Client: Which surface of the target, a bacterial ABM domain-containing protein, does my 90-residue minibinder cover?

The target is: MLSLTVNLQVKPGHLENFLDAIKTNAERSFTDEPGCHYFDVSQDIDDDHHFMFFELYDDRDAVEDHRNAPHFKQWRKAVAEHVVPGSQKSVLAHRVFHHQ

My starting design is: MKFDLKALFEFIKKAELDEIVDVFEKLGKEAKKSSEDAQEYAAFIFEAAKYFKEKGEEVKMQLAIQFLQDAEMDFDIPIRKEIEDLINNQ

Modelled complex:
């Protein structure tokens, strides 16, 4: 399994629009993508515009399916509009250890 | 790559955000066919990001940067420094 960890900064005044977009992306990813097993969205307790995602996929093909999903197209536009330019950083990793 | 990239580039210069996403998604699917196609894809998106930066089209530039970051991750293309330079040299 592959984890995808995302960090990003939301633009000042864009929290409501961002939250609407990520709620839809996270819900559709978990519901409509057989290869998506986890999608947590966390807000930094010290910076309410800093968000962290933890996503879990079967493999690279599942990540590709996620990026080709209709709900992801809307997510790309929302990031372009509401996220601070260049602030989105993603790391794709193997799951070494977990608890069920 | 099977697409006329010069014609597509002239199209995306005037395209709306949705249309740009559609073009980049179609090219990204072709990019899976070979490492040469992946490099052509990344070069096309990079030139688009530069064009949008030069025109002050921030939202379209950020969209192109998203696709570049995905291409770096998916195709293991060594373009991270170029992406960072594009972001940081605004």
């Amino acid at each position: 399994m592959l984890s995808l960890t995302v960090n990003l900064q939301v633009k000042p005044g864009h929290l409501e629009n961002f939250l609407d977009a990520i709620k839809t992306n996270a819900e559709r990813s978990f519901t409509d993508e057989p290869g998506c097993h986890y999608f947590d969205v966390s807000q930094d307790i010290d910076d309410d515009h800093h968000f962290m995602f933890f996503e879990l996929y079967d493999d690279r093909d599942a990540v590709e399916d996620h990026r080709n999903a209709p709900h992801f197209k809307q997510w790309r536009k929302a990031v372009a509009e509401h996220v601070v330019p260049g602030s989105q950083k993603s790391v794709l990793a193997h799951r070494v250890f977990h608890h069920q | 790559m099977k697409f006329d990239l010069k014609a597509l580039f002239e199209f995306i210069k005037k395209a709306e955000l949705d249309e740009i996403v559609d073009v980049f998604e179609k090219l990204g699917k072709e990019a899976k066919k070979s490492s040469e196609d992946a490099q052509e894809y990344a070069a096309f998106i990079f030139e688009a990001a530069k064009y949008f930066k030069e025109k002050g089209e921030e939202v379209k530039m950020q969209l192109a940067i998203q696709f570049l970051q995905d291409a770096e991750m998916d195709f293991d293309i060594p373009i991270r420094k170029e992406i960072e330079d594009l972001i940081n040299n605004q």

Consultant: It covers a helical stretch bearing the target's Arg67, Lys73, Arg76 and Lys77, the following loop around Pro85, and nearby strand residues. The binder meets this largely positive surface mainly with helices 2 and 4. Every structure and outcome here is a prediction, with no binding measurements behind it.

Client: Take E58D with Q66E. The binder's Glu58 forms a salt bridge with the target's Lys11 and touches Pro85, while its Gln66 lies against Arg76 and Val79 and hydrogen-bonds to the Arg76 backbone.

Consultant: The pair is predicted to be tolerated, but is not kept. Asp58 loses steady contact, while Glu66 retains the packing and bonds to the target's Ala80 backbone instead. Either the changes matter little or they offset each other.

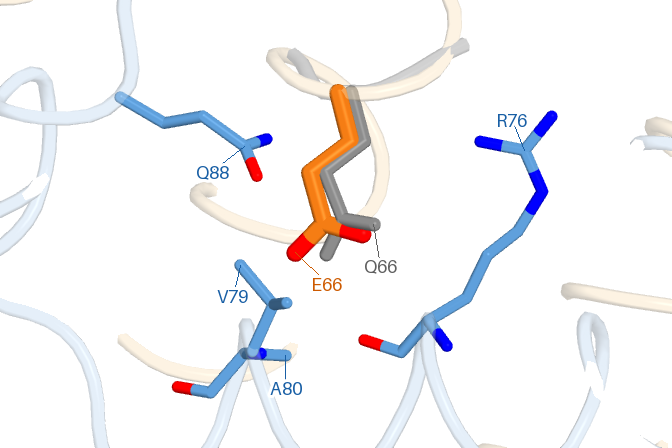
Q66E beside the target's Arg76, Val79, Ala80 and Gln88, with the old side chain gray, the new one orange and target residues blue. Only one of the repeated predictions is pictured each time, with dashes for its possible hydrogen bonds; only those that persist from model to model count as bonds in the text.

Client: What about Q62F with D74Q? Binder Gln62 rests on the target's Ala80 and Pro85 and bonds to the Gly86 backbone. Binder Asp74 pairs with the target's Arg67, close to the like-charged Glu64.

Consultant: This mutant is predicted to weaken binding. Phe62 keeps only the Pro85 contact, and Gln74 just grazes Glu64. A ring cannot replace the hydrogen bond, nor an amide the salt bridge, so either loss could be responsible.

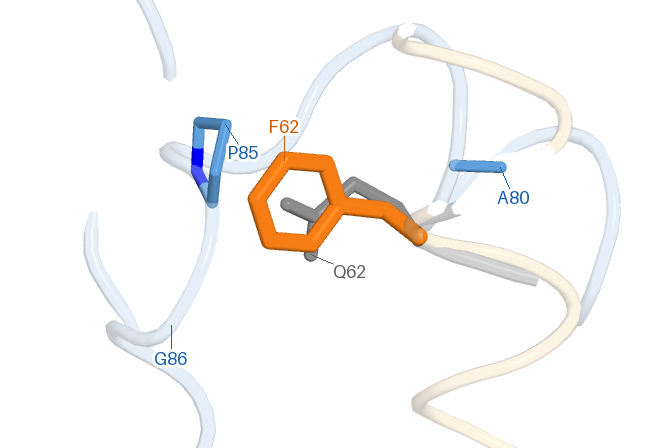
Q62F near the target's Ala80, Pro85 and Gly86.

Client: And D70E? Binder Asp70 lies against the target's Arg67 and forms salt bridges with it and Arg76.

Consultant: Predicted binding is about unchanged, so the starting design stays. Glu70 still touches Arg67 but bridges only to Arg76, which also gains the binder's Glu25 as a partner. Keeping the negative charge probably makes the extra length acceptable.

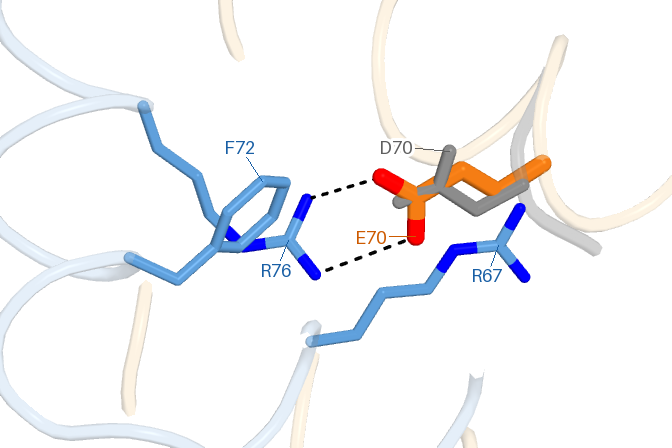
D70E with the target's Arg67, Phe72 and Arg76.

Client: Consider A48M with M73E. Binder Ala48 has no lasting target contact. Binder Met73 sits on the target's Leu4, Ser90 and Leu92, with a backbone hydrogen bond to Arg60.

Consultant: These substitutions are predicted to be tolerated, though neither is adopted. Neither new residue holds a contact. That suggests the methionine's packing is dispensable, unless Met48 compensates indirectly.

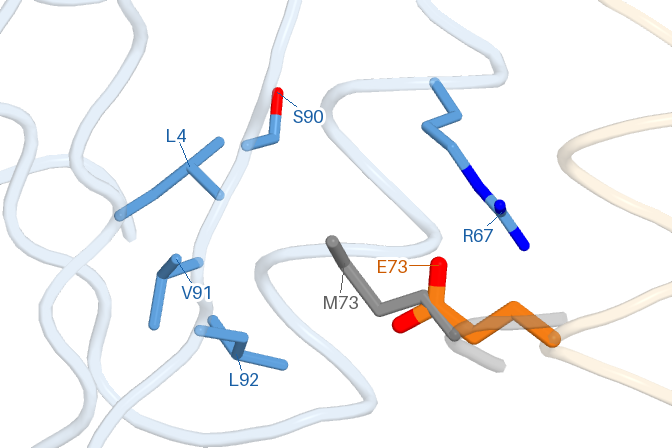
M73E near the target's Leu4, Ser90 and Leu92.

Client: How does L17M with Q62K fare? Binder Leu17 leans on the target's Lys77, and Gln62 on Ala80 and the Pro85 loop.

Consultant: It is predicted to be severely damaging. No reliable bound arrangement emerges, so I cannot describe new contacts. A long, positive lysine may suit this loop poorly, but Met17 could share the blame.

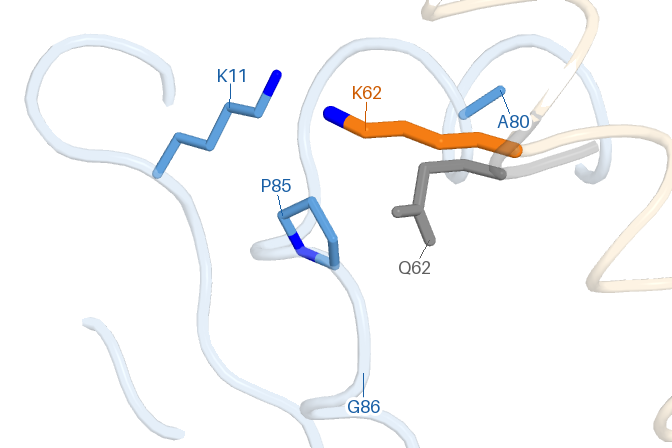
Q62K with the target's Lys11, Ala80, Pro85 and Gly86.

Client: What of D18Q? Binder Asp18 packs against the target's Lys77 and forms a salt bridge with it.

Consultant: Weaker binding is predicted. Gln18 still touches Lys77, but offers a neutral hydrogen bond, and the bridge from binder Asp22 to target Lys73 also disappears. These lysines seem to prefer acidic partners.

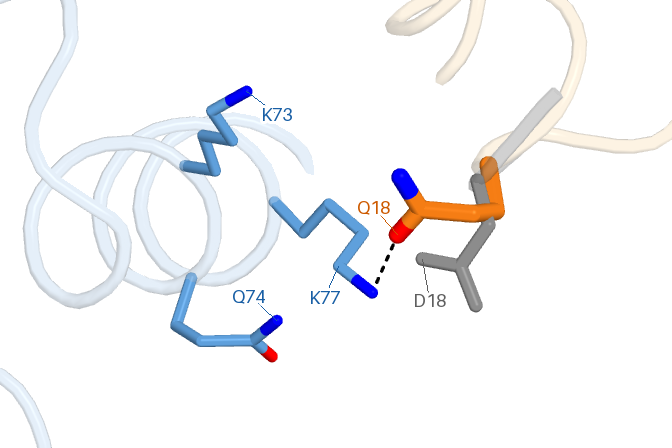
D18Q beside the target's Lys73, Gln74 and Lys77.

Client: Suppose we make D74E, where the binder's aspartate pairs with the target's Arg67 near Glu64.

Consultant: That is predicted to be damaging. Glu74 has the same charge but finds no stable partner. The shorter aspartate probably places its carboxylate better between the attracting arginine and the repelling glutamate.

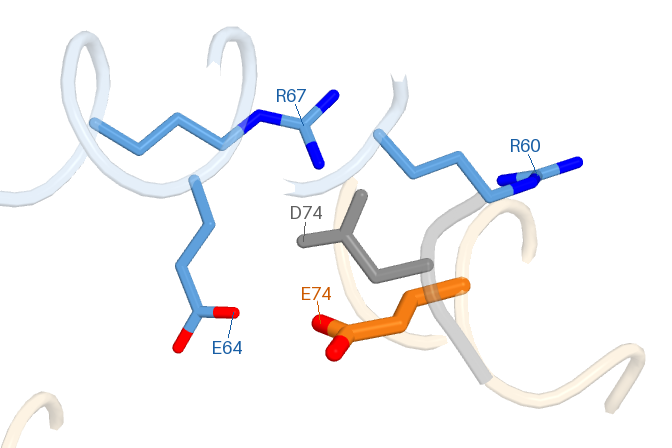
D74E among the target's Arg60, Glu64 and Arg67.

Client: And D22M with D70T? Binder Asp22 bridges to the target's Lys73, and Asp70 to Arg67 and Arg76.

Consultant: Together they are predicted to weaken binding. Met22 loses contact, while Thr70 touches Arg67 and hydrogen-bonds to Arg76. Removing acids opposite a positive surface is the likely cost, though their shares cannot be separated.

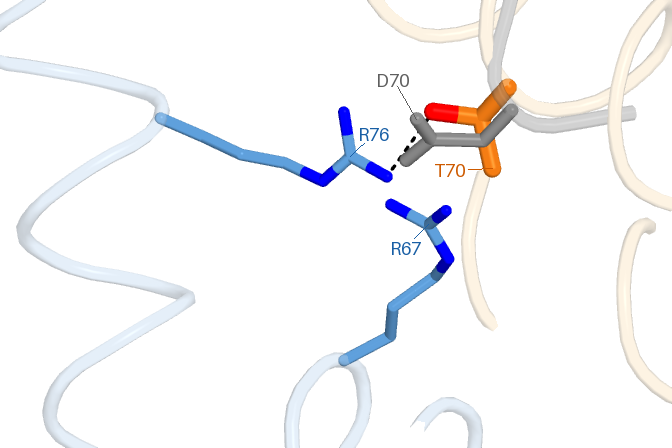
D70T with the target's Arg67 and Arg76.

Client: What does F67H do? The binder's Phe67 lies against the target's Arg76.

Consultant: The substitution is predicted to be damaging, even though His67 keeps that contact and adds a hydrogen bond to Arg76. The larger, less polar phenyl ring may be a better surface for an arginine to rest on.

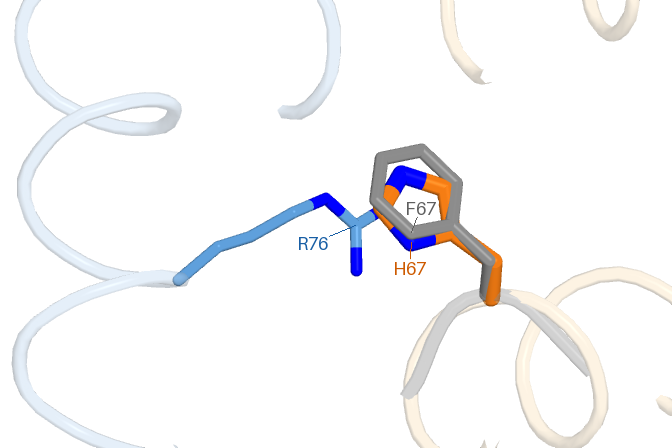
F67H against the target's Arg76.

Client: How about D70P, replacing the binder aspartate that pairs with the target's Arg67 and Arg76?

Consultant: It is predicted to weaken binding sharply. Pro70 makes no steady contact. Binder Glu25 picks up the target's Arg76, but binder Leu63 loses Arg76 and Met73 loses Ser90. Proline removes the charge and lacks a backbone NH, so it probably distorts helix 4 too.

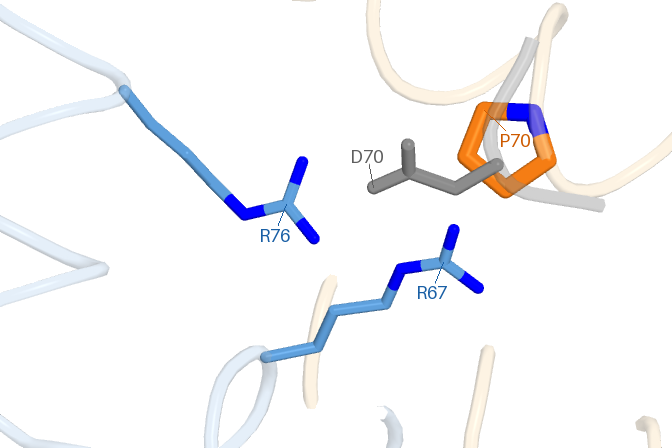
D70P near the target's Arg67 and Arg76.

Client: And Q62N? The binder's glutamine touches the target's Ala80 and Pro85 and bonds to the Gly86 backbone.

Consultant: This one is predicted to strengthen binding, and it becomes the best design so far. Asn62 keeps the packing and now hydrogen-bonds to the backbone of the target's Val79, Ala80 and Val83. The shorter amide appears to fit where the target's helix ends and leaves backbone groups available.

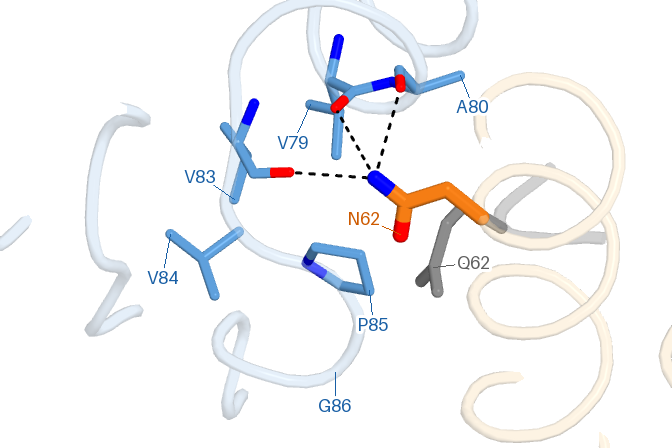
Q62N with the target's Val79, Ala80, Val83 and Pro85.

Client: On that design, what about D70E with L86F? Binder Asp70 now touches the target's Arg67 and bridges to Arg76, while binder Leu86 has no regular contact.

Consultant: The combination is predicted to be advantageous, and both carry forward. Glu70 keeps the same contacts, and Phe86 makes none. Binder Glu25 gains the target's Arg76, Asn88 bonds to Lys89 and Gln90 meets Pro85, while Ile87 leaves Gly86. Phe86 may reposition helix 5, but it is never tested alone, and D70E made little difference only in a different background.

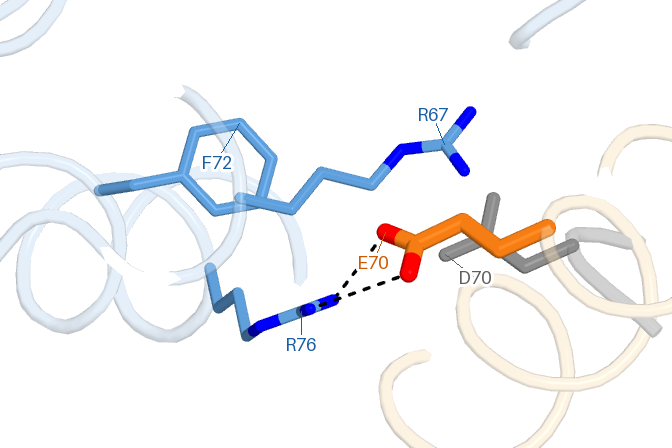
D70E alongside the target's Arg67, Phe72 and Arg76.

Client: Take N62Q with Q90H. Binder Asn62 bonds to the backbone at the target's helix end, and binder Gln90 rests on the target's Pro85.

Consultant: The mutant is predicted to be strongly damaging. Gln62 still touches Ala80 and Pro85 but loses the backbone bonds, His90 only brushes the loop, and binder Met61 slips off the target's Pro85. This agrees with a preference for asparagine, although His90 may contribute.

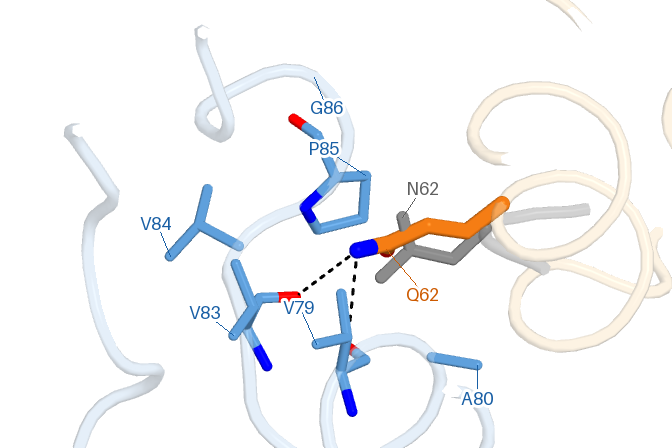
N62Q with the target's Val79, Ala80, Val83 and Pro85.

Client: What about K29G with M61F? Binder Lys29 skims the target's Asn68, and binder Met61 lies on Pro85.

Consultant: Binding is predicted to weaken. Gly29 has no steady contact and Phe61 still lies on Pro85, so the contacts explain little. Glycine could loosen helix 2, or the rigid ring could fit less well.

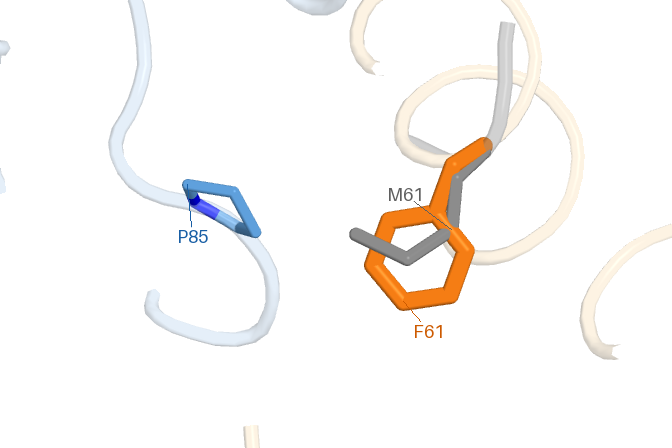
M61F beside the target's Pro85.

Client: And V23I with E25N? Binder Val23 makes no consistent target contact, and binder Glu25 bridges to the target's Arg76.

Consultant: This pair is predicted to be advantageous and joins the best design so far. Ile23 stays off the target and Asn25 hardly reaches Arg76, but binder Asp18 gains packing with the target's Lys73, and Ile87 with Gly86. Helix 2 may settle differently, though neither substitution can be credited alone.

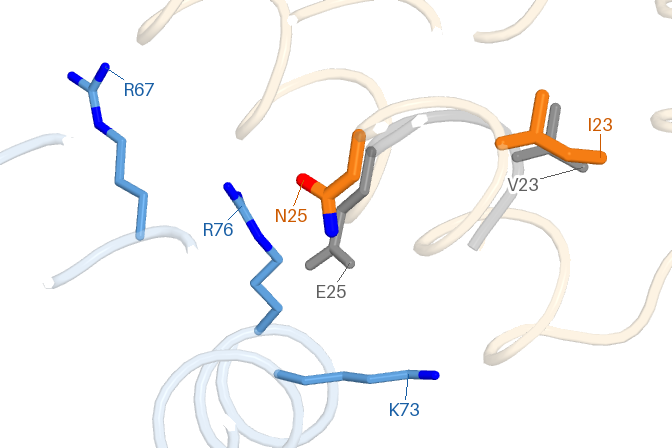
E25N and V23I with the target's Arg67, Lys73 and Arg76.

Client: Consider L63Y with N88Q. Binder Leu63 packs against the target's Arg76, and binder Asn88 hydrogen-bonds to Lys89.

Consultant: They are predicted to be damaging. Tyr63 spreads over the target's Arg76, Lys77 and Ala80 and bonds to the Lys77 backbone, while Gln88 scarcely meets Lys89. Despite added hydrogen bonds elsewhere, binder Leu17 and Asp18 lose their packing on the target's lysines, so the bulky ring may be displacing helix 2.

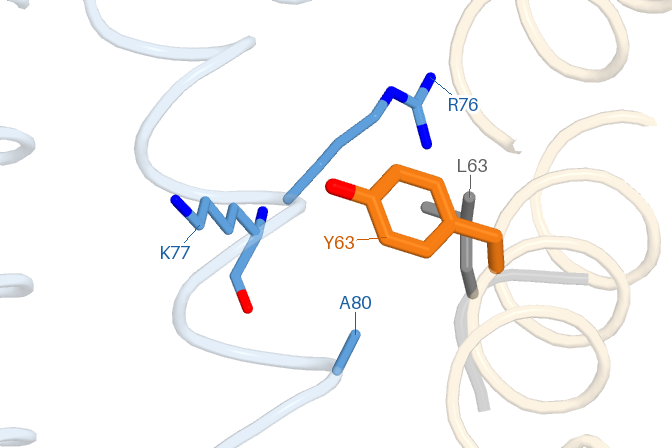
L63Y with the target's Arg76, Lys77 and Ala80.

Client: What happens with E84D? The binder's Glu84 only grazes the target's Lys89.

Consultant: It is predicted to be tolerated, without displacing the best design so far. Asp84 has no steady contact, and binder Met73 and Ile87 lose the target's Leu4 and Gly86, respectively. These contacts seem peripheral.

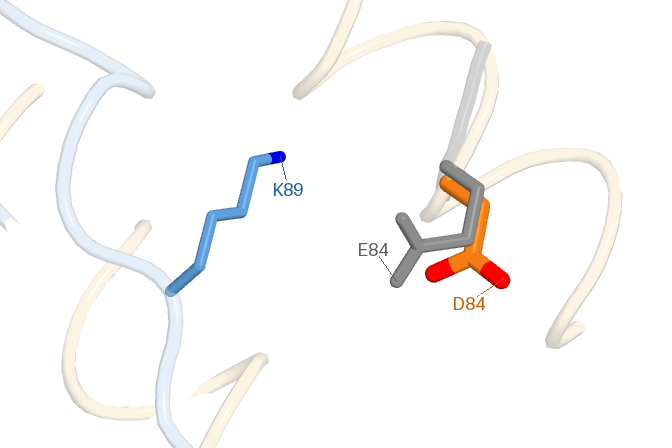
E84D near the target's Lys89.

Client: And D22E with L63V? Binder Asp22 pairs with the target's Lys73, and Leu63 lies against Arg76.

Consultant: The prediction is weaker binding. Glu22 loses the bridge, and Val63 only brushes Arg76 and Ala80. Binder Val21 shifts from the target's Lys73 to Arg76, and Asp18 loses its packing on both lysines. Both positions may depend on side-chain length, but either could dominate.

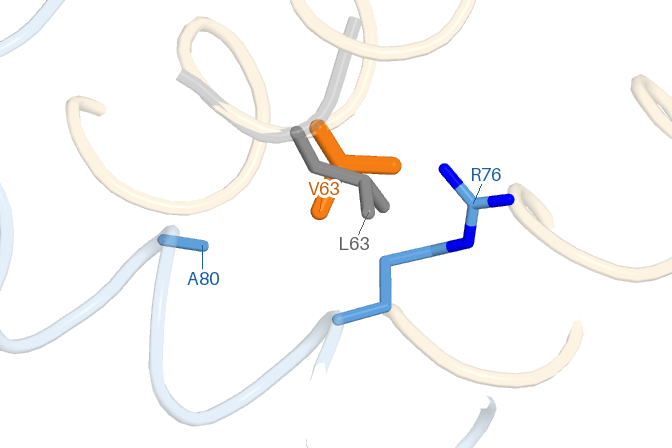
L63V beside the target's Arg76 and Ala80.

Client: Which design is best overall?

Consultant: The one carrying V23I, E25N, Q62N, D70E and L86F. It is predicted to bind far better than the starting design, with a confidently modelled interface.

Its sequence is: MKFDLKALFEFIKKAELDEIVDIFNKLGKEAKKSSEDAQEYAAFIFEAAKYFKEKGEEVKMNLAIQFLQEAEMDFDIPIRKEIEDFINNQ

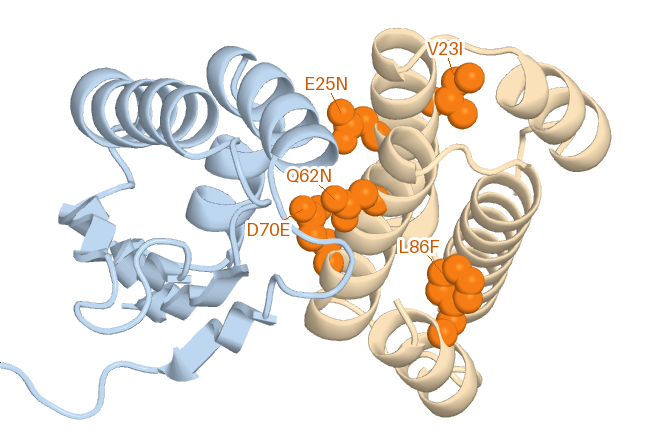
The final complex, with the target pale blue, the binder pale orange and side chains that differ from the start as orange spheres.

Client: So what does this target want from a binder?

Consultant: The predictions favor a short amide at binder position 62, bonding to the target's backbone at Val79, Ala80 and Val83. They also favor acids facing its positive residues: Asp18 for Lys77, Asp74 for Arg67, either acid at 70 for Arg67 and Arg76, and probably Asp22 for Lys73. Against the target's Arg76, they favor the binder's Phe67 and, less certainly, the medium-sized Leu63. Binder positions 58, 66, 73 and 84 appear more forgiving.

They argue against proline within helix 4, neutralizing position 18 and lengthening position 74. Longer or bulkier residues at 62 and resizing 63 also look unfavorable, mostly on evidence from paired substitutions. An added contact does not assure a predicted gain, especially when neighboring contacts are lost.